A binder for this bacterial acyltransferase has to cover a surface of mixed chemistry. The site is made largely of loops, in which aromatic and aliphatic side chains lie among arginines, small polar residues and exposed backbone. Burying the nonpolar parts is generally favorable, but each polar group that loses its water needs a new partner.

Target sequence: MMINETSKRVIYFREHDAKVVGKGSFYLDQIVWLNGDQVVLGESVGFNFGCYVNGYGGLTIGDRSRIGPLSTIHTANHVFDDPDVPLLEQGWIKQPVTIGEDCWVAMSVCVLPGVTIGDRCVIGAGSVVTKDIPPDSVAVGNPCRVIRNRRAGRSG

The starting design was a 92-residue minibinder that met the target mainly through its third and fourth helices.

Starting sequence: GKSLLKEAKEVARELLPLVPDVSADEVVVVMGEKPDDVSPDHKKKFKRSLQEVAKYVLSIGGNDDEMDDPELESMEMMLQMMKMFRDAMKKS

Modelled complex:
Amino acid sequence: MMINETSKRVIYFREHDAKVVGKGSFYLDQIVWLNGDQVVLGESVGFNFGCYVNGYGGLTIGDRSRIGPLSTIHTANHVFDDPDVPLLEQGWIKQPVTIGEDCWVAMSVCVLPGVTIGDRCVIGAGSVVTKDIPPDSVAVGNPCRVIRNRRAGRSG
Amino acid sequence: GKSLLKEAKEVARELLPLVPDVSADEVVVVMGEKPDDVSPDHKKKFKRSLQEVAKYVLSIGGNDDEMDDPELESMEMMLQMMKMFRDAMKKS
């Protein structure tokens, strides 16, 4: 009897792939995953193919959030304050990133160090998130700007 | 019935030839920036990313019956993205 493999592209995170791995968190195909011991994943967090995730400065992603294909999450910056010193000799500054629960980060989004994206946000494709995004936002662009509040007309 | 993977591949095939011609205006609509503010490097990276998504979809073997729910969900999200760009580029 042959085993029917229902999906060969879905790979569930193992307990040791991150500091915390919530149940059912996964990635599709292949991603770049660096410094996972500094990453906290909620339940059912999903990364599509080709993501680059570097948790060096700390990363937390809440339950049910989806990171679209080819998106990048950065949690540290090079120091570049001294123009007379080579960049590689100036070191790094850790700046943790938080992404809330039930967020949809679309394809090819770049999340910069130190950003907090609140719960239930939608971040449009190609955006560069340079500043915090309040909960319940739809935000797009480079630099990413809130274009509406998802709760407008729904608070009752 | 209609196959999600089959439709996604069809849209990917239509989209790939259009990507080299993406205008600054079409990038602005997606990225929320004015054409003058979109850097050439960011535009180039976005074009490559869109090509990579389309190529990835075309590379998937098998059919929908072999996908579990996370893969089907992800495919639907990619399909909607590709449709949006295909339609925007056909109108320009």

All structures here, like all gains, losses and ties, were estimated by computation and not measured. Each variant was made from the best design so far and compared with it.

## Variant 1: G32T/H42L

The binder's loop residue Gly32, which only grazed target Val140, became threonine. His42 in helix 3, which hydrogen-bonded to the backbone of target Gly126, became leucine. The variant was a poorer predicted binder and was dropped. It could not be placed reliably on the target. Leucine's side chain cannot form hydrogen bonds, which may have mattered, but either swap could have been responsible.

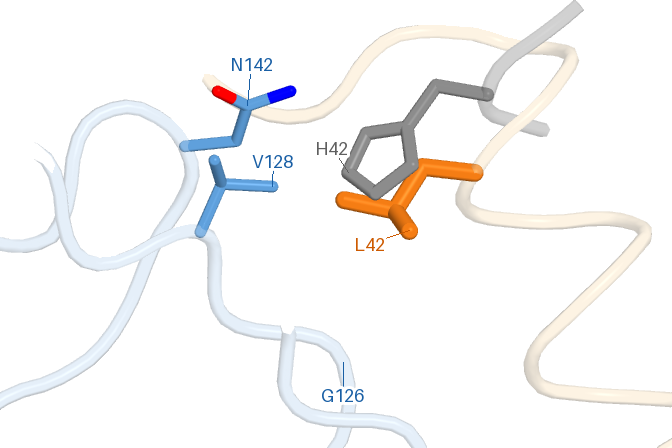
H42L is shown with the old side chain in gray, the new one in orange, and target Gly126, Val128 and Asn142 in blue. The close-ups each come from a single predicted structure, whose polar contacts are dashed; a bond that most other predictions lack is treated as absent in the text.

## Variant 2: S49H

Ser49 in binder helix 3, a hydrogen-bond partner of target Ser108, was replaced by histidine. The predicted effect was positive, and the swap was kept. His49 preserved the bond to Ser108 and also rested against target Leu70. The ring probably helped by adding packing surface while still satisfying the polar partner.

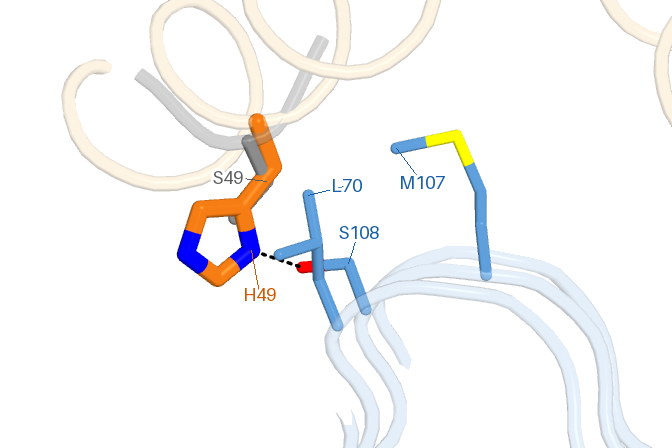
S49H is shown beside target Leu70, Met107 and Ser108.

## Variant 3: E71H/M81A

Both swaps lay in binder helix 4. Glu71 had formed a salt bridge with target Arg9 and touched Val10, while Met81 had leaned on target Met107. The pair was predicted to be severely damaging and was discarded. No dependable bound structure emerged. Histidine removed a negative charge and alanine removed most of a nonpolar side chain, but this variant could not separate the two effects.

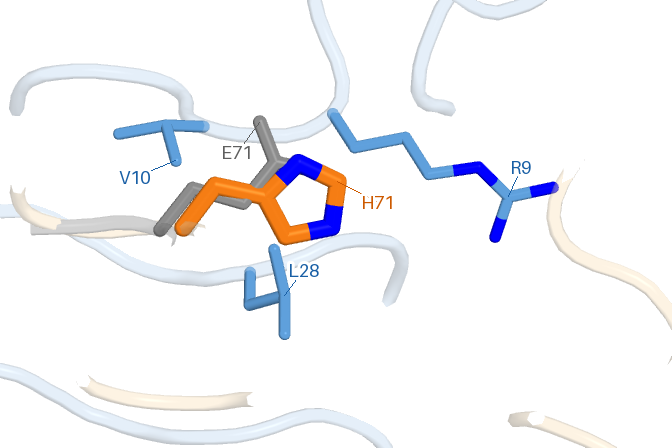
E71H is shown with target Arg9, Val10 and Leu28.

## Variant 4: H42R/S74M

Binder His42, bonded to the backbone of target Gly126, became arginine, and Ser74 in helix 4, which touched only target Leu28, became methionine. This variant was superior by the score, so both swaps were carried forward.

Arg42 retained the backbone bond and reached target Asn142. Met74 settled among target Phe26, Leu28, Gly46, Phe47, Asn48 and Arg66. Its long, flexible side chain plausibly filled space that serine had left empty, although the gain can be assigned only to the pair.

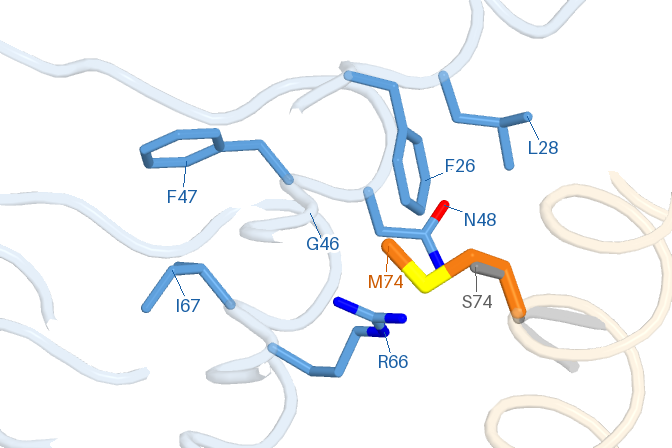
S74M is shown among target Phe26, Leu28, Gly46, Phe47, Asn48 and Arg66.

## Variant 5: L50P

Proline replaced Leu50, which lay within binder helix 3 against target Met107. The result was a far poorer predicted binder, and leucine stayed. No trustworthy placement on the target was found. Proline lacks the amide hydrogen needed for helical hydrogen bonding, so it probably distorted the helix as well as removing leucine's nonpolar bulk.

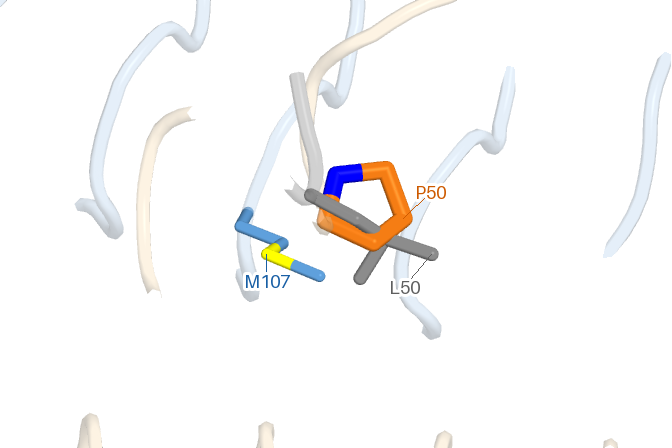
L50P is shown next to target Met107.

## Variant 6: E52T/E71H

Glu52 in binder helix 3, which touched target Leu70, became threonine. Binder Glu71, salt-bridged to target Arg9 and in contact with Leu28, became histidine. The swaps were predicted to be tolerated, with essentially no change, and were not adopted.

Thr52 touched target Phe49 as well as Leu70. His71 bonded to the backbone of target Lys8 and lay against Val10 and Leu28, while binder Ile60 and Met74 lost touch with target Arg9 and Leu28, respectively. Gains and losses may have canceled. The tolerance of His71 here cast suspicion on M81A in variant 3, though the backgrounds differed.

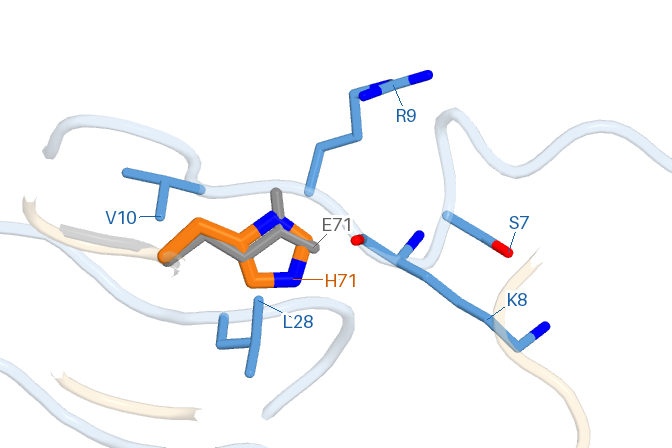
E71H is shown with target Lys8, Arg9, Val10 and Leu28.

## Variant 7: E33L/M77D

The binder's loop residue Glu33, adjacent to target Gly141, became leucine. Met77 in helix 4, which lay across target Arg66 and Trp104, became aspartate. Together the swaps were predicted to be advantageous, and both were retained.

Leu33 covered target Gly126 and Gly141, whereas Asp77 scarcely reached Trp104. Binder Glu73 gained packing against target Arg66, but binder Arg42 lost its backbone bond and its hold on Asn142, and binder Phe46 left target Met107. Glycines expose flat backbone that may suit leucine, though these mixed changes did not reveal which swap helped.

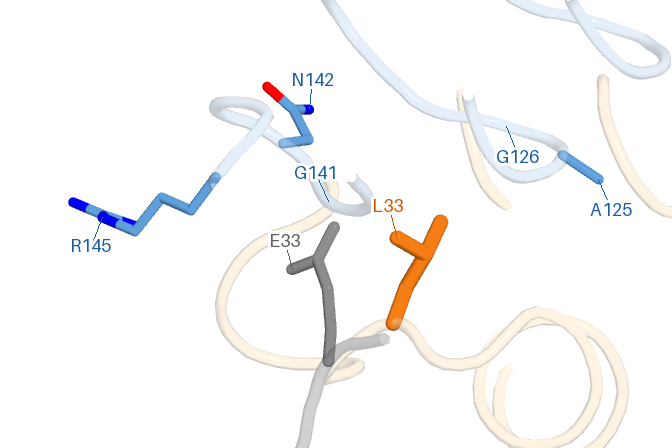
E33L is shown near target Ala125, Gly126, Gly141 and Asn142.

## Variant 8: A24D/G62V

Ala24 in binder helix 2 became aspartate, and Gly62 in a binder loop became valine. Neither had a persistent contact with the target. The predicted effect was negative, and the variant was set aside. The new residues made no lasting contacts either, and scattered shifts elsewhere offered no clear explanation. The cost may have been internal, since valine cannot easily adopt some turns open to glycine.

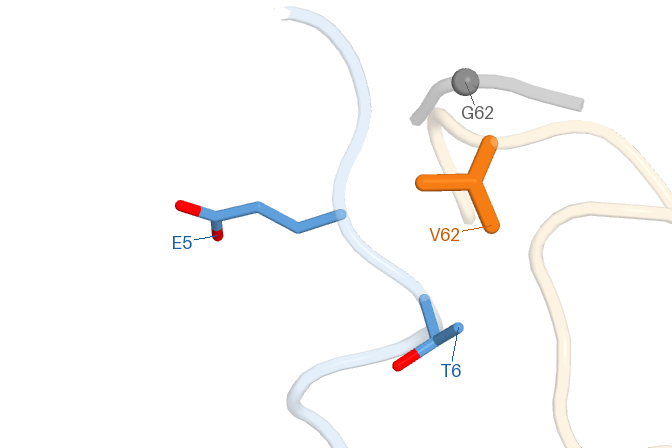
G62V is shown with target Glu5 and Thr6.

## Variant 9: L33Y/E73V

Tyrosine replaced binder Leu33, which covered target Gly126 and Gly141. Valine replaced Glu73 in helix 4, a salt-bridge partner of target Arg66. The variant was inferior by the score and was not kept.

Tyr33 hydrogen-bonded to the backbone of target Ala125 and Ser127. Val73 still touched Arg66, whose salt bridge passed to binder Asp77. The new polar contacts apparently did not repay what was lost at one or both positions, a reminder that an added hydrogen bond must first displace water.

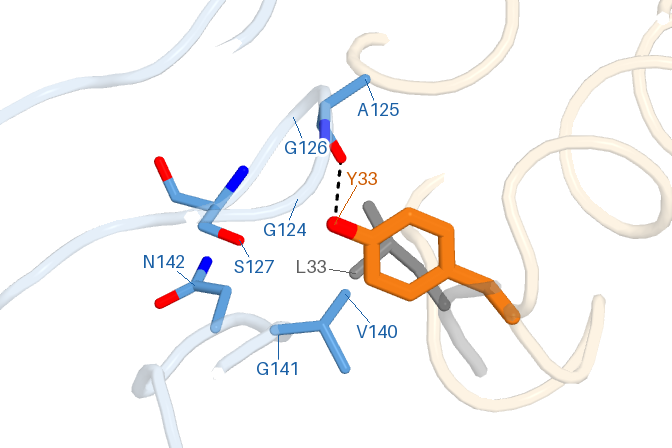
L33Y is shown with target Ala125, Gly126, Ser127 and Gly141.

## Variant 10: L33A/V53F

Binder Leu33, over the same two target glycines, was shortened to alanine. Val53 in helix 3, seated against target Phe49 and Pro69, was enlarged to phenylalanine. The predicted effect was strongly negative, so neither swap survived.

Ala33 lost regular contact with the target, and Phe53 touched target Phe49 and Met107 but no longer Pro69. Alanine may have been too short, the ring too bulky for valine's niche, or both.

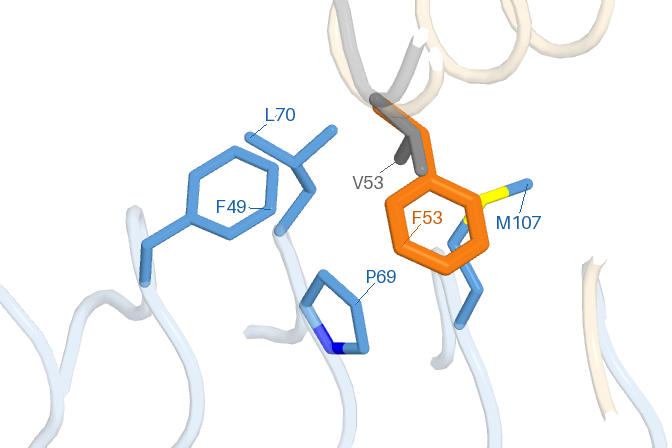
V53F is shown among target Phe49, Pro69, Leu70 and Met107.

## Variant 11: D68N

Asp68, a binder loop residue touching target Val10, became asparagine, which has a similar shape but no charge. This was a poorer predicted binder, and aspartate remained. Asn68 still touched Val10, and binder Glu71 now did too, so the contacts did not explain the decline. A longer-range attraction to target Lys8 and Arg9 may have been lost.

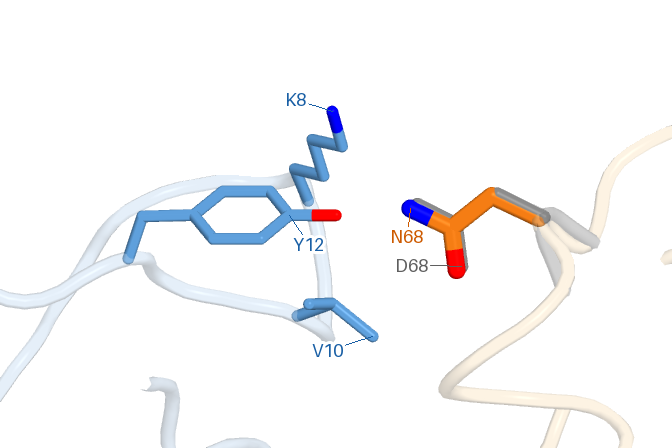
D68N is shown beside target Lys8, Val10 and Tyr12.

## Variant 12: E73D/M81D

Two residues of binder helix 4 became aspartate: Glu73, which both lay against target Arg66 and paired with its charge, and Met81, which contacted target Met107. The combination was predicted to be damaging and was dropped.

Asp73 kept the salt bridge but lost the packing. Asp81 still touched Met107 and bonded to its backbone. Placing a charge against a nonpolar side chain may have been costly, and a preference for methionine would also fit variant 3, but the shortening at position 73 could have contributed.

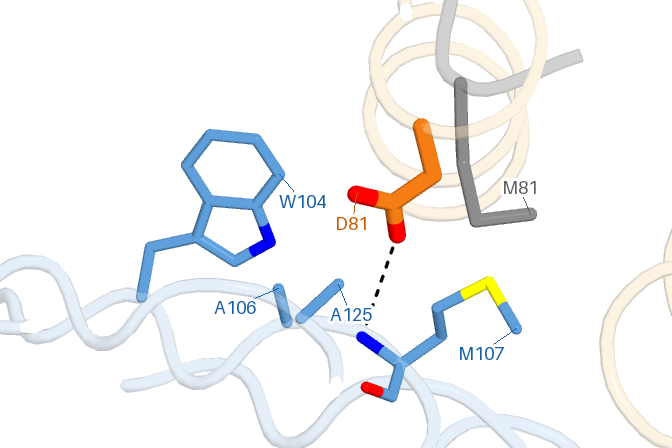
M81D is shown with target Trp104, Ala106, Met107 and Ala125.

## Variant 13: R42L

Binder Arg42, by now only brushing target Ser108, Gly126, Ser127, Val128 and Asn142, was exchanged for leucine. The variant was far inferior by the score, and arginine was retained. Leu42 made only a glancing contact with Asn142. This patch, rich in polar groups, probably favors a hydrogen-bond donor with some reach, in keeping with variant 1. Arginine's faint contacts had understated its predicted importance.

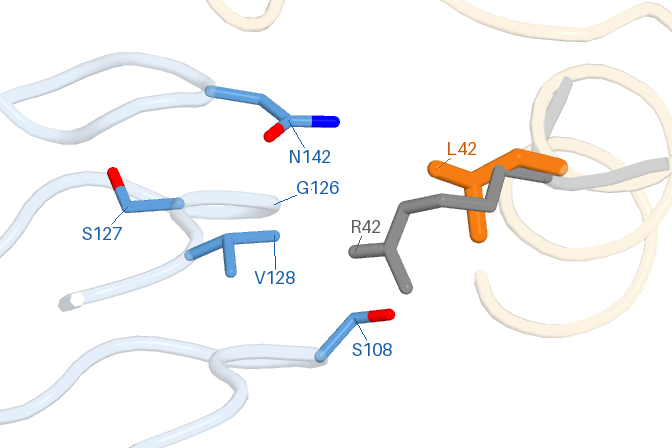
R42L is shown with target Ser108, Gly126, Ser127, Val128 and Asn142.

## Variant 14: F46L/Q80V

Phe46 in binder helix 3, resting on target Ser108 and Gly126, became leucine. Gln80 in helix 4, which had no regular target partner, became valine. The variant was a better predicted binder, and both swaps were kept.

Leu46 touched only Gly126, and Val80 remained off the interface. Binder Arg42, however, now bonded to the backbone of both Ser108 and Gly126. The smaller leucine may have made room for it, although an effect of Val80 could not be excluded.

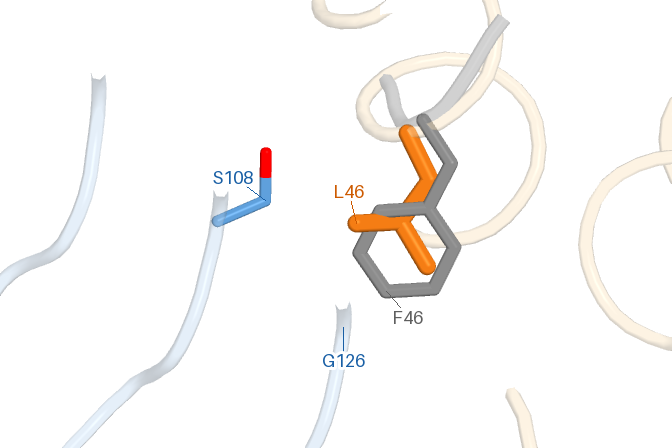
F46L is shown beside target Ser108 and Gly126.

## Variant 15: L50N

Binder Leu50, at this stage in only marginal contact with target Met107, became asparagine. The swap was predicted to be highly damaging and was rejected. Asn50 actually made fuller contact with Met107, so lost contact was not the explanation. Taken with the proline result, this suggested that leucine supported the binder's own fold through its nonpolar bulk and helical preference.

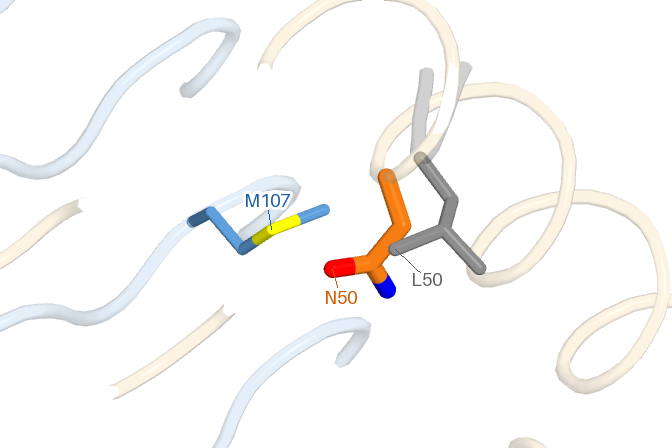
L50N is shown next to target Met107.

## What the target wants from a binder

The best design overall was variant 14, which carried E33L/H42R/F46L/S49H/S74M/M77D/Q80V. It was a far better predicted binder than the start, and its interface was modelled with confidence.

Final sequence: GKSLLKEAKEVARELLPLVPDVSADEVVVVMGLKPDDVSPDRKKKLKRHLQEVAKYVLSIGGNDDEMDDPELEMMEDMLVMMKMFRDAMKKS

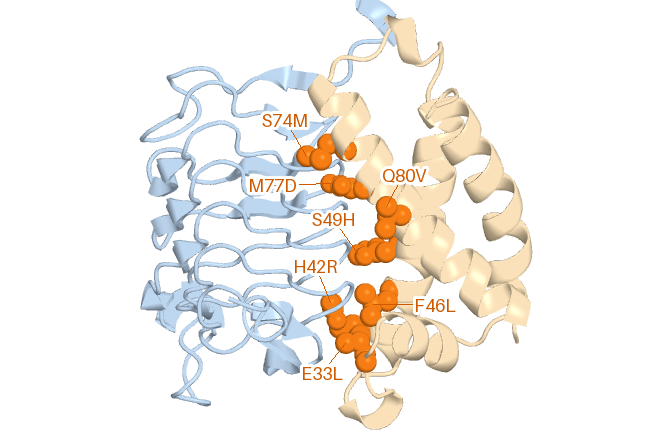
The whole final complex is shown with the target in pale blue, the binder in pale orange, and side chains that differ from the start as orange spheres.

The predictions favored a nonpolar center on the binder. Met74 occupied the patch around target Phe26 and Leu28, binder Val53, Tyr56 and Met78 gathered around target Phe49, and binder Met81 met target Met107. Leucines at binder positions 33 and 46 covered target glycines. The evidence for these preferences came from paired swaps or from contacts alone.

Single swaps gave firmer guidance for the binder: histidine over serine at 49, where it both packed and hydrogen-bonded; arginine over leucine at 42, facing the target's backbone; leucine at 50; and aspartate over asparagine at 68. Binder Glu73 also appeared worth keeping opposite target Arg66, whereas positions 52 and 71 tolerated a joint change.

The predictions argued against proline or asparagine at 50 and against losing the hydrogen-bond donor at 42. Less certainly, they disfavored a bulky ring at 53, a small or charged residue at 81, and alanine or tyrosine in place of leucine at 33.